# Fitting a minibinder to a CesT-family chaperone

Let's begin with a phenylalanine on a strand of our target, a Tir chaperone (CesT) family protein from Succinivibrio dextrinosolvens. Its neighbours in the strand offer backbone hydrogen bonds, while its ring joins helical side chains in a hydrophobic patch.

The target sequence: MNYTELIDTFGNRIGIDGLAFSRQGSCSVSFDDDELIFELNGNRLFVISDIDIAEDESEALHRVMLEGNHFGHKTGFSCLGLDRRTGSYTLSRVFEGEIEIETFMKEIELFVRALRYWKQYLNGGTTEQKEEFSFSTNVIFP

Our starting minibinder, 66 residues long: RRIRFAPSHFRIRYEVDDDGNPWFVITQKAYLEDDDDEEEVTVVVGRQPVEEAPDNPLLALIPASQ

Predicted starting complex, target first:
Amino acid sequence: MNYTELIDTFGNRIGIDGLAFSRQGSCSVSFDDDELIFELNGNRLFVISDIDIAEDESEALHRVMLEGNHFGHKTGFSCLGLDRRTGSYTLSRVFEGEIEIETFMKEIELFVRALRYWKQYLNGGTTEQKEEFSFSTNVIFP
Amino acid sequence: RRIRFAPSHFRIRYEVDDDGNPWFVITQKAYLEDDDDEEEVTVVVGRQPVEEAPDNPLLALIPASQ
Repeated sequence: MNYTELIDTFGNRIGIDGLAFSRQGSCSVSFDDDELIFELNGNRLFVISDIDIAEDESEALHRVMLEGNHFGHKTGFSCLGLDRRTGSYTLSRVFEGEIEIETFMKEIELFVRALRYWKQYLNGGTTEQKEEFSFSTNVIFP
Repeated sequence: RRIRFAPSHFRIRYEVDDDGNPWFVITQKAYLEDDDDEEEVTVVVGRQPVEEAPDNPLLALIPASQ
């Protein structure tokens, strides 16, 4: 399924009719206050969301984020980053090639769960790990 | 008095109507345009009763009453 068909089908699965990329190749869907931006660029689909403004950039925080990025351990195979244009920590995911709707739905669920985990972590939530999310990203390395 | 939809900006929220029934409400960003001005507005473009919504992991992530 190409990305134009994929995004339309994705919208229908969550009750949105007419979800489509703009002329600039983007669209957004917010699940309550969690905004996901979808960007079509060449043969790739990017999913991006802001986590929080990066006001205090402690070394300890960045070490936790780097550990979380390791093999997608705490990110559902998405990437934590820092967007210099907005000054925000971000979560992003890149898709390449064809993807089936059921796989895409699962990957977006993982993205939203990871996004909420890191929003809570960065916004003064407890440093306790969310076991629920860690189980969803546990991968047996070969 | 023209309304121009921002075709790429949707939101889904959990809302309770006046009778206490829960809904997933879909809104879309739009612009109400006059001659020289435009005003950003949010328009309800769909709604689905929570009890009739598909069992969907993404919809389950939208805050519901607990």

Nothing here is measured: the structures and all effects on binding are computed predictions.

At the outset, binder residues 8, 10 and 12 pair backbone to backbone with target Ser28, Ser30 and Asp32. The binder's second helix lays Leu58, Leu61 and Ile62 across the patch around target Phe31 and Val112. Each round modifies the best design so far, the incumbent, and is judged against it.

## Round 1

The pair p.Phe10Gln + p.Leu58Met is predicted to be harmful. On the binder's pairing strand, Gln10 still touches target Ile16 and Leu19 and adds a hydrogen bond to the Asp17 backbone, but an amide probably suits those greasy neighbours less than a ring. In the helix, Met58 lacks leucine's contact with target Val112. We keep the starting design.

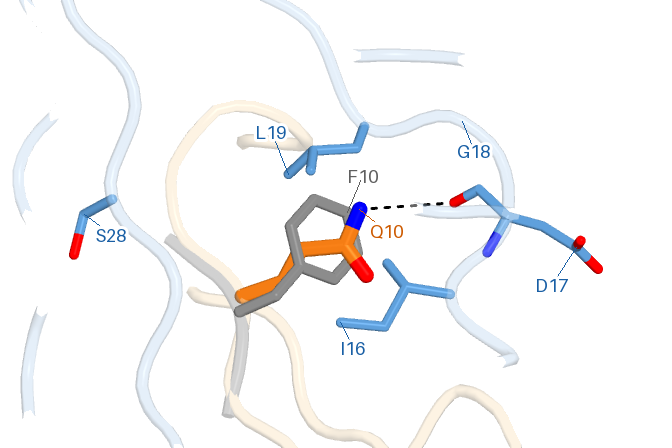
Here is p.Phe10Gln, old side chain gray and new orange, with target Ile16, Asp17 and Leu19 in blue. Throughout, dashed lines are the polar contacts of just the one model drawn; the description keeps to bonds found in a majority of the models.

## Round 2

Next, p.Phe10Leu + p.Asn56Val + p.Leu59Arg is predicted to be very harmful. The binder gives up the ring against target Ile16 and Leu19, and the loop amide bonded to target Arg13's backbone. The variant cannot be placed reliably, so its contacts are unknown.

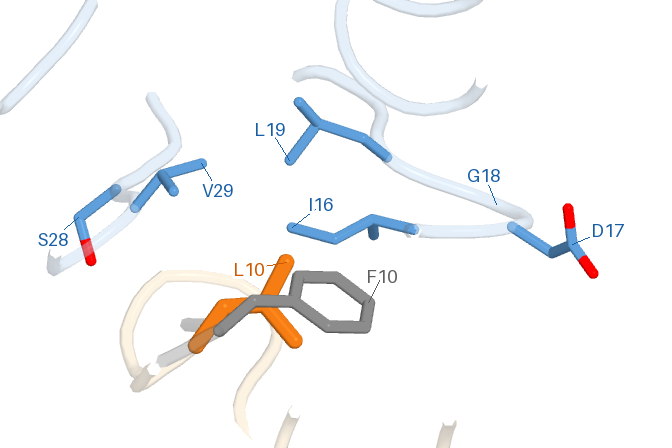
An overlay on the incumbent's pose shows p.Phe10Leu near target Ile16 and Leu19.

## Round 3

We expect p.Ser8Asp + p.Thr42Leu + p.Pro63Leu to be very helpful, and it becomes the incumbent. In the loop before the pairing strand, Asp8 trades serine's hydrogen bond to target Ala20 for packing against Ser22. Binder Pro7 now bonds to Ala20's backbone, and binder Tyr14 to target Asp32. Extended pairing may explain the gain, though positions 42 and 63 could contribute without steadily touching the target.

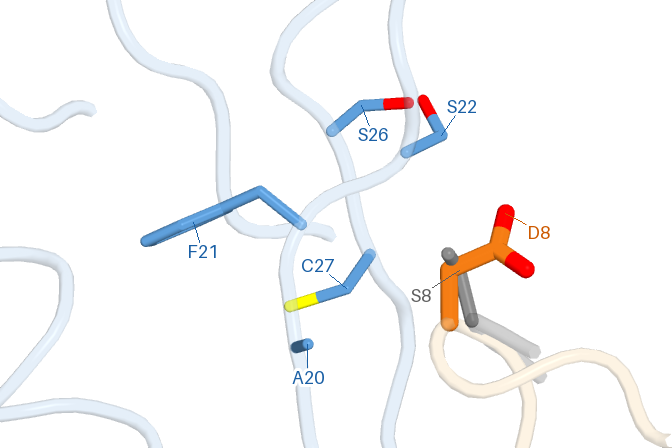
We see p.Ser8Asp beside target Ala20, Ser22 and Cys27.

## Round 4

For p.Pro7Leu + p.Ile12Leu + p.Arg13Lys, the predicted effect is very harmful. The contacts hardly explain so much: binder Leu7 adds packing on target Ala20, Leu12 retains target Ile14 and Ile16, and Lys13 stays peripheral. Elsewhere, binder Phe10 loses target Gly18 and binder Leu58 loses Val112, perhaps reflecting a shifted fit.

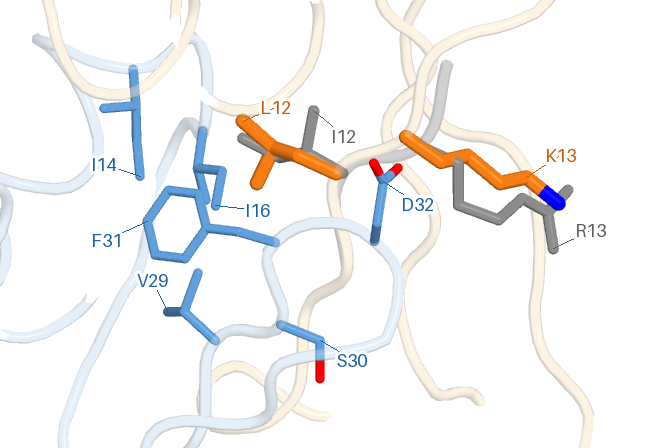
Target Ile14, Ile16 and Asp32 accompany p.Ile12Leu + p.Arg13Lys.

## Round 5

In the helix, p.Pro57His + p.Leu59Trp is predicted to be harmful. His57 adds a hydrogen bond to target Glu109, and Trp59 rests on target Ile14, which leucine only grazes. But binder Leu58 loses target Val112, so bulkier neighbours may be unseating it.

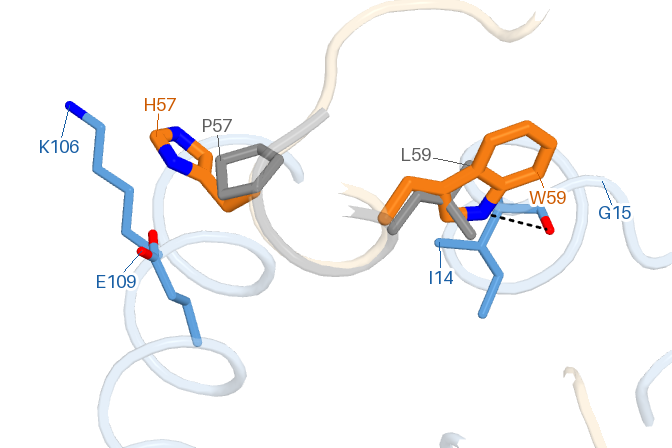
This is p.Pro57His + p.Leu59Trp with target Ile14 and Glu109.

## Round 6

The set p.His9Glu + p.Leu59Asn + p.Leu61Ile is predicted to be harmless but no improvement, so the incumbent stays. Binder position 9 loses its hydrogen bond to target Ser28 and brings negative charge near Glu35. Asn59 makes no lasting contact, while Ile61 reaches target Phe31 and leaves Arg113. The backbone bond to target Arg116 passes from binder residue 61 to 62. Gains and losses may cancel.

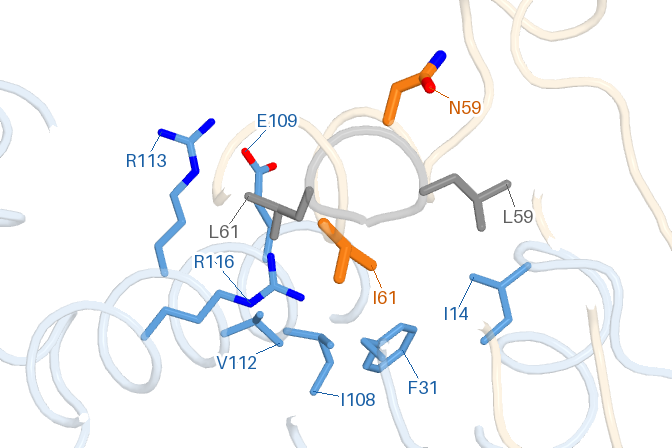
Around p.Leu61Ile + p.Leu59Asn lie target Ile14, Phe31 and Val112.

## Round 7

Together, p.Phe10Trp + p.Arg11Val + p.Leu58Ser are predicted to be harmful. Both strand substitutions keep their main partners, target Ile16 and Leu19 for Trp10 and Ser30 for Val11. Small, polar Ser58, however, abandons leucine's whole pocket, including target Phe10, Phe31, Ile108 and Val112. That is the likeliest cause, though it is not isolated.

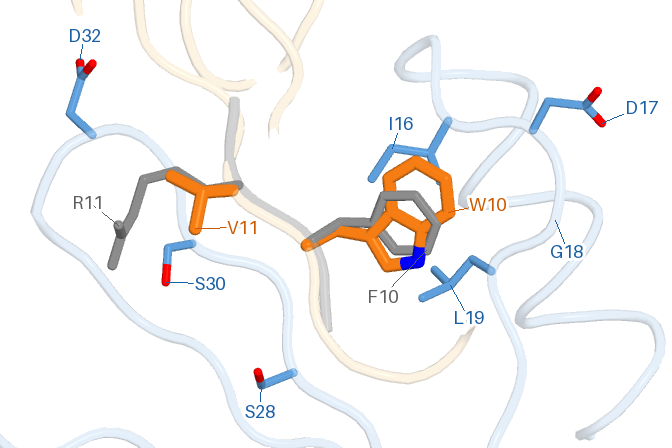
We view p.Phe10Trp + p.Arg11Val against target Ile16, Leu19 and Ser30.

## Round 8

A harmful effect is predicted for p.Tyr14Glu + p.Leu59Phe. Binder strand residue 14 loses its backbone bond to target Asp32, where another acid may be unwelcome. Phe59 settles against target Ile14, but as with tryptophan, binder Leu58 lets go of target Val112.

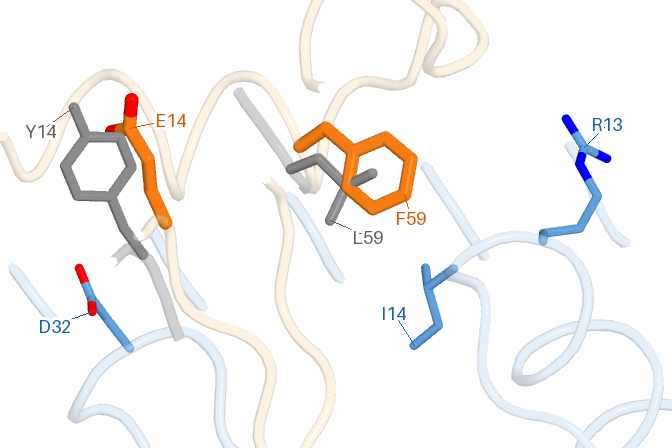
Target Arg13, Ile14 and Asp32 frame p.Leu59Phe + p.Tyr14Glu.

## Round 9

With p.His9Lys + p.Leu58Met, predicted binding is essentially unchanged, and the incumbent stays. Lys9 gives up histidine's hydrogen bond to target Ser28. Flexible, hydrophobic Met58 loses target Phe10 but holds the rest of the pocket. This tolerance casts suspicion on the binder's Gln10 in round 1, although the background differs.

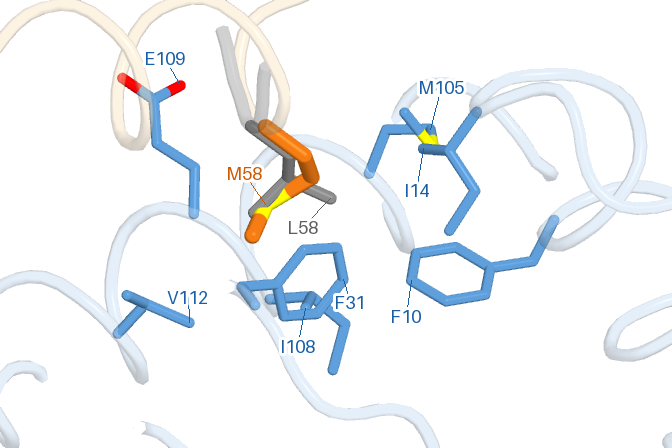
Here p.Leu58Met sits among target Phe31, Ile108 and Val112.

## Round 10

The combination p.Asp8Tyr + p.Ile12Leu + p.Leu58Trp is predicted to be very harmful. Tyr8 adds packing on target Ala20 and Phe21, but Leu12 leaves target Ile14 and Ile16 for Phe31. Trp58 retains only target Ile14 and Phe31, which suggests it is too big for leucine's pocket.

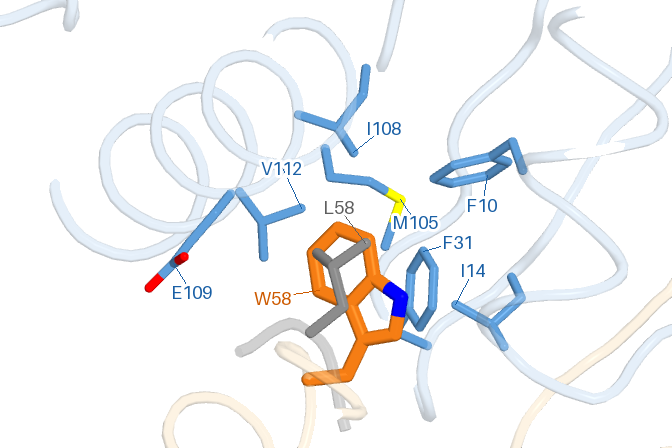
We see p.Leu58Trp with target Ile14, Phe31 and Val112.

## Round 11

The pair p.Pro54Ala + p.Leu61Val is predicted to be helpful and is carried forward. Val61 keeps target Val112 and Arg113, exchanging Glu109 for packing on Arg116. Position 54, in the binder's first helix, has no stable target contact before or after. Still, removing proline might let the binder resettle: its Gln48 and Leu59 now engage target Ile14. Either substitution could be responsible.

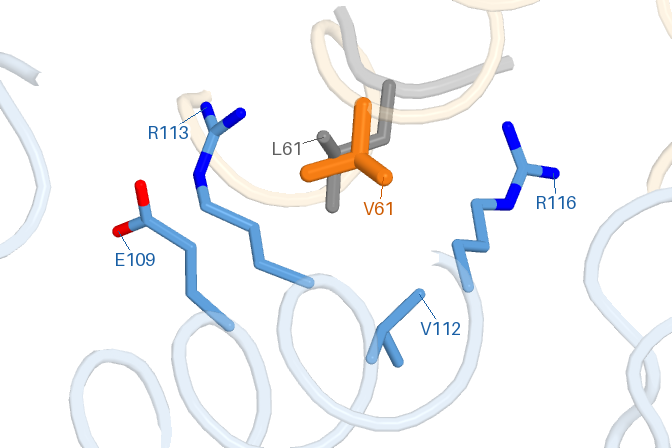
Target Val112, Arg113 and Arg116 surround p.Leu61Val.

## Round 12

We expect p.Arg13Tyr + p.Ile62Asp + p.Ser65Thr to be very harmful. Binder position 13 remains marginal, and Thr65 loses serine's hydrogen bond to target Arg116. Asp62 forms a salt bridge with that arginine, but surrenders isoleucine's packing on target Phe31 and approaches negatively charged Asp32. The bridge probably cannot repay those costs.

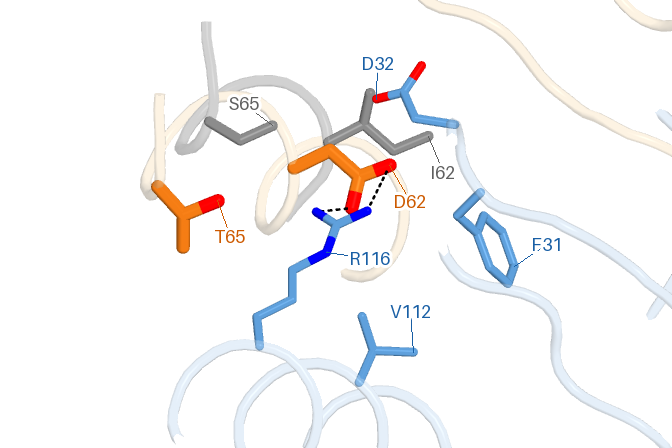
This is p.Ile62Asp + p.Ser65Thr near target Phe31, Asp32 and Arg116.

## Round 13

For p.Gln48Met + p.Pro57Arg + p.Leu59Met, the predicted effect is harmful. Met48, on the binder's fourth strand, loses the hydrogen bond to target Ile14's backbone, while Met59 preserves packing on that residue. Arg57 gains a salt bridge to target Glu109 but also nears positive Arg113. Repulsion, or losing proline's rigidity, may matter.

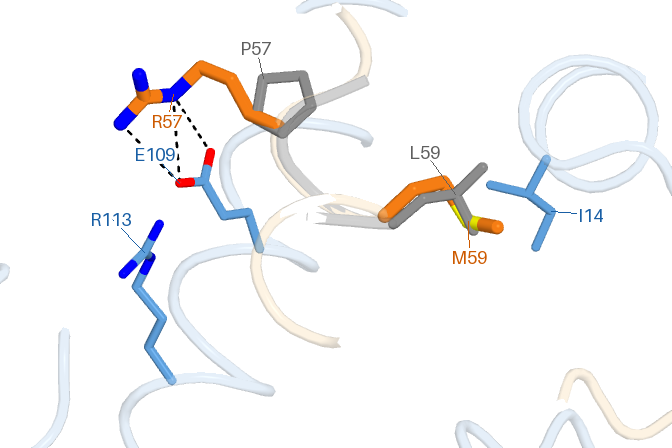
Here p.Pro57Arg + p.Leu59Met faces target Ile14, Glu109 and Arg113.

## Round 14

Now p.Pro7Trp + p.Ile12Asn + p.Gln66Lys is predicted to be very harmful. Trp7 adds contact with target Gly18, and terminal Lys66 turns a hydrogen bond with target Asp32 into a salt bridge. Asn12 bonds to target Ile14's backbone but no longer packs against Ile14 or Ile16. Losing that hydrophobic cover plausibly outweighs the polar gains.

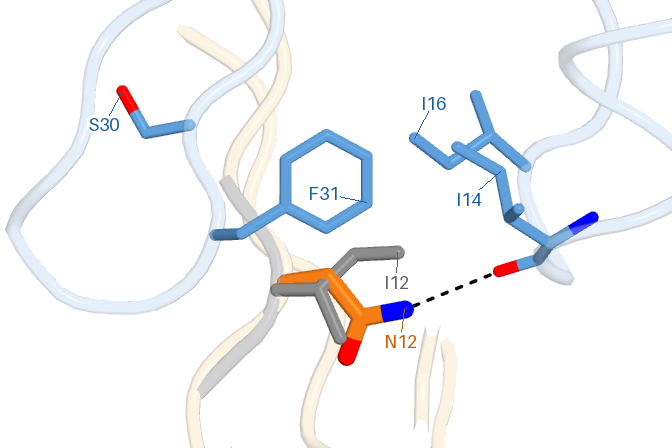
We view p.Ile12Asn beside target Ile14 and Ile16.

## Round 15

A harmful result is predicted for p.Leu58Tyr + p.Leu59Thr. Tyr58 hydrogen-bonds to target Arg116 and keeps Phe31 and Val112, but leaves Phe10, Met105, Ile108 and Glu109. Shorter Thr59 loses target Ile14. Again, a large ring seems a poor match for this pocket.

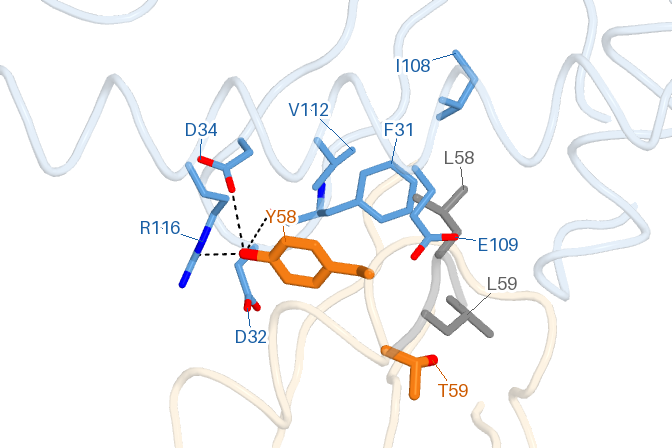
Target Phe31, Val112 and Arg116 appear with p.Leu58Tyr + p.Leu59Thr.

## Round 16

The set p.Phe24Leu + p.Gln48Ile + p.Val61Leu is predicted to be helpful, giving a new incumbent. Restored Leu61 regains target Glu109 and sheds packing on Arg116. Ile48 forfeits the bond to target Ile14, and binder strand position 24 stays off the interface. These contacts don't clearly explain the gain, which might arise within the binder's fold.

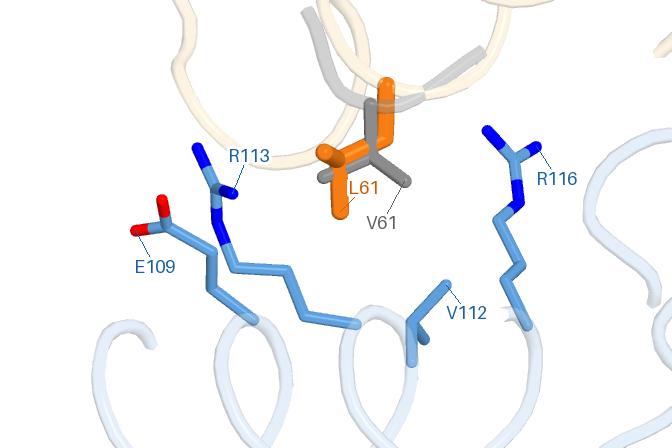
Here is p.Val61Leu with target Glu109, Val112 and Arg113.

## Round 17

Together, p.Ile12Met + p.Leu59Phe + p.Gln66Gly are predicted to be very harmful. Met12 keeps the backbone pairing but swaps target Ile16 for Phe31, and Gly66 loses the bond to target Asp32. Phe59 stays on target Ile14, yet a ring here once more coincides with binder Leu58 losing target Val112.

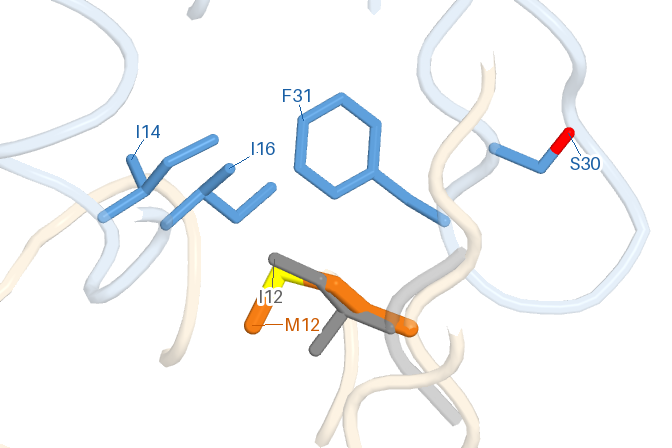
We see p.Ile12Met among target Ile14, Ile16 and Phe31.

## What this target wants

The best design overall comes from round 16: RRIRFAPDHFRIRYEVDDDGNPWLVITQKAYLEDDDDEEEVLVVVGRIPVEEAADNPLLALILASQ

It carries p.Ser8Asp + p.Phe24Leu + p.Thr42Leu + p.Gln48Ile + p.Pro54Ala + p.Pro63Leu. Its interface is confidently modelled, and it is predicted to be far better than the start.

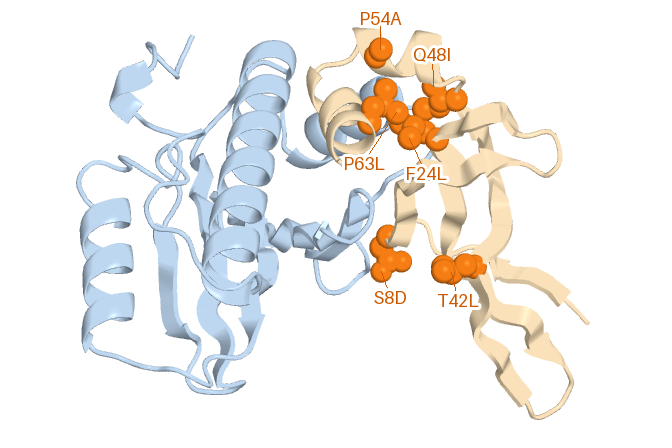
The whole complex shows the target in pale blue, the binder in pale orange and side chains changed from the start as orange spheres.

The predictions favor a binder strand paired along target Ser28 to Asp32, with Phe10 covering target Ile16 and Leu19, and Ile12 covering target Ile14 and Ile16. Every variant replacing that isoleucine fares far worse, always alongside other substitutions, which suggests its branched shape matters. Binder Asp8 belongs to the largest gain, but shares the credit with Leu42 and Leu63.

On the binder's helix, they favor aliphatic side chains over the target's Phe31 and Val112 patch: leucine at 58, with methionine tolerated in one setting; leucine, valine or isoleucine at 61; and isoleucine at 62.

They disfavor designs with serine or large rings at binder position 58, aromatics at 59, histidine or arginine at 57, or an acid at 62. On this target, a new hydrogen bond or salt bridge is seldom predicted to make up for lost hydrophobic fit.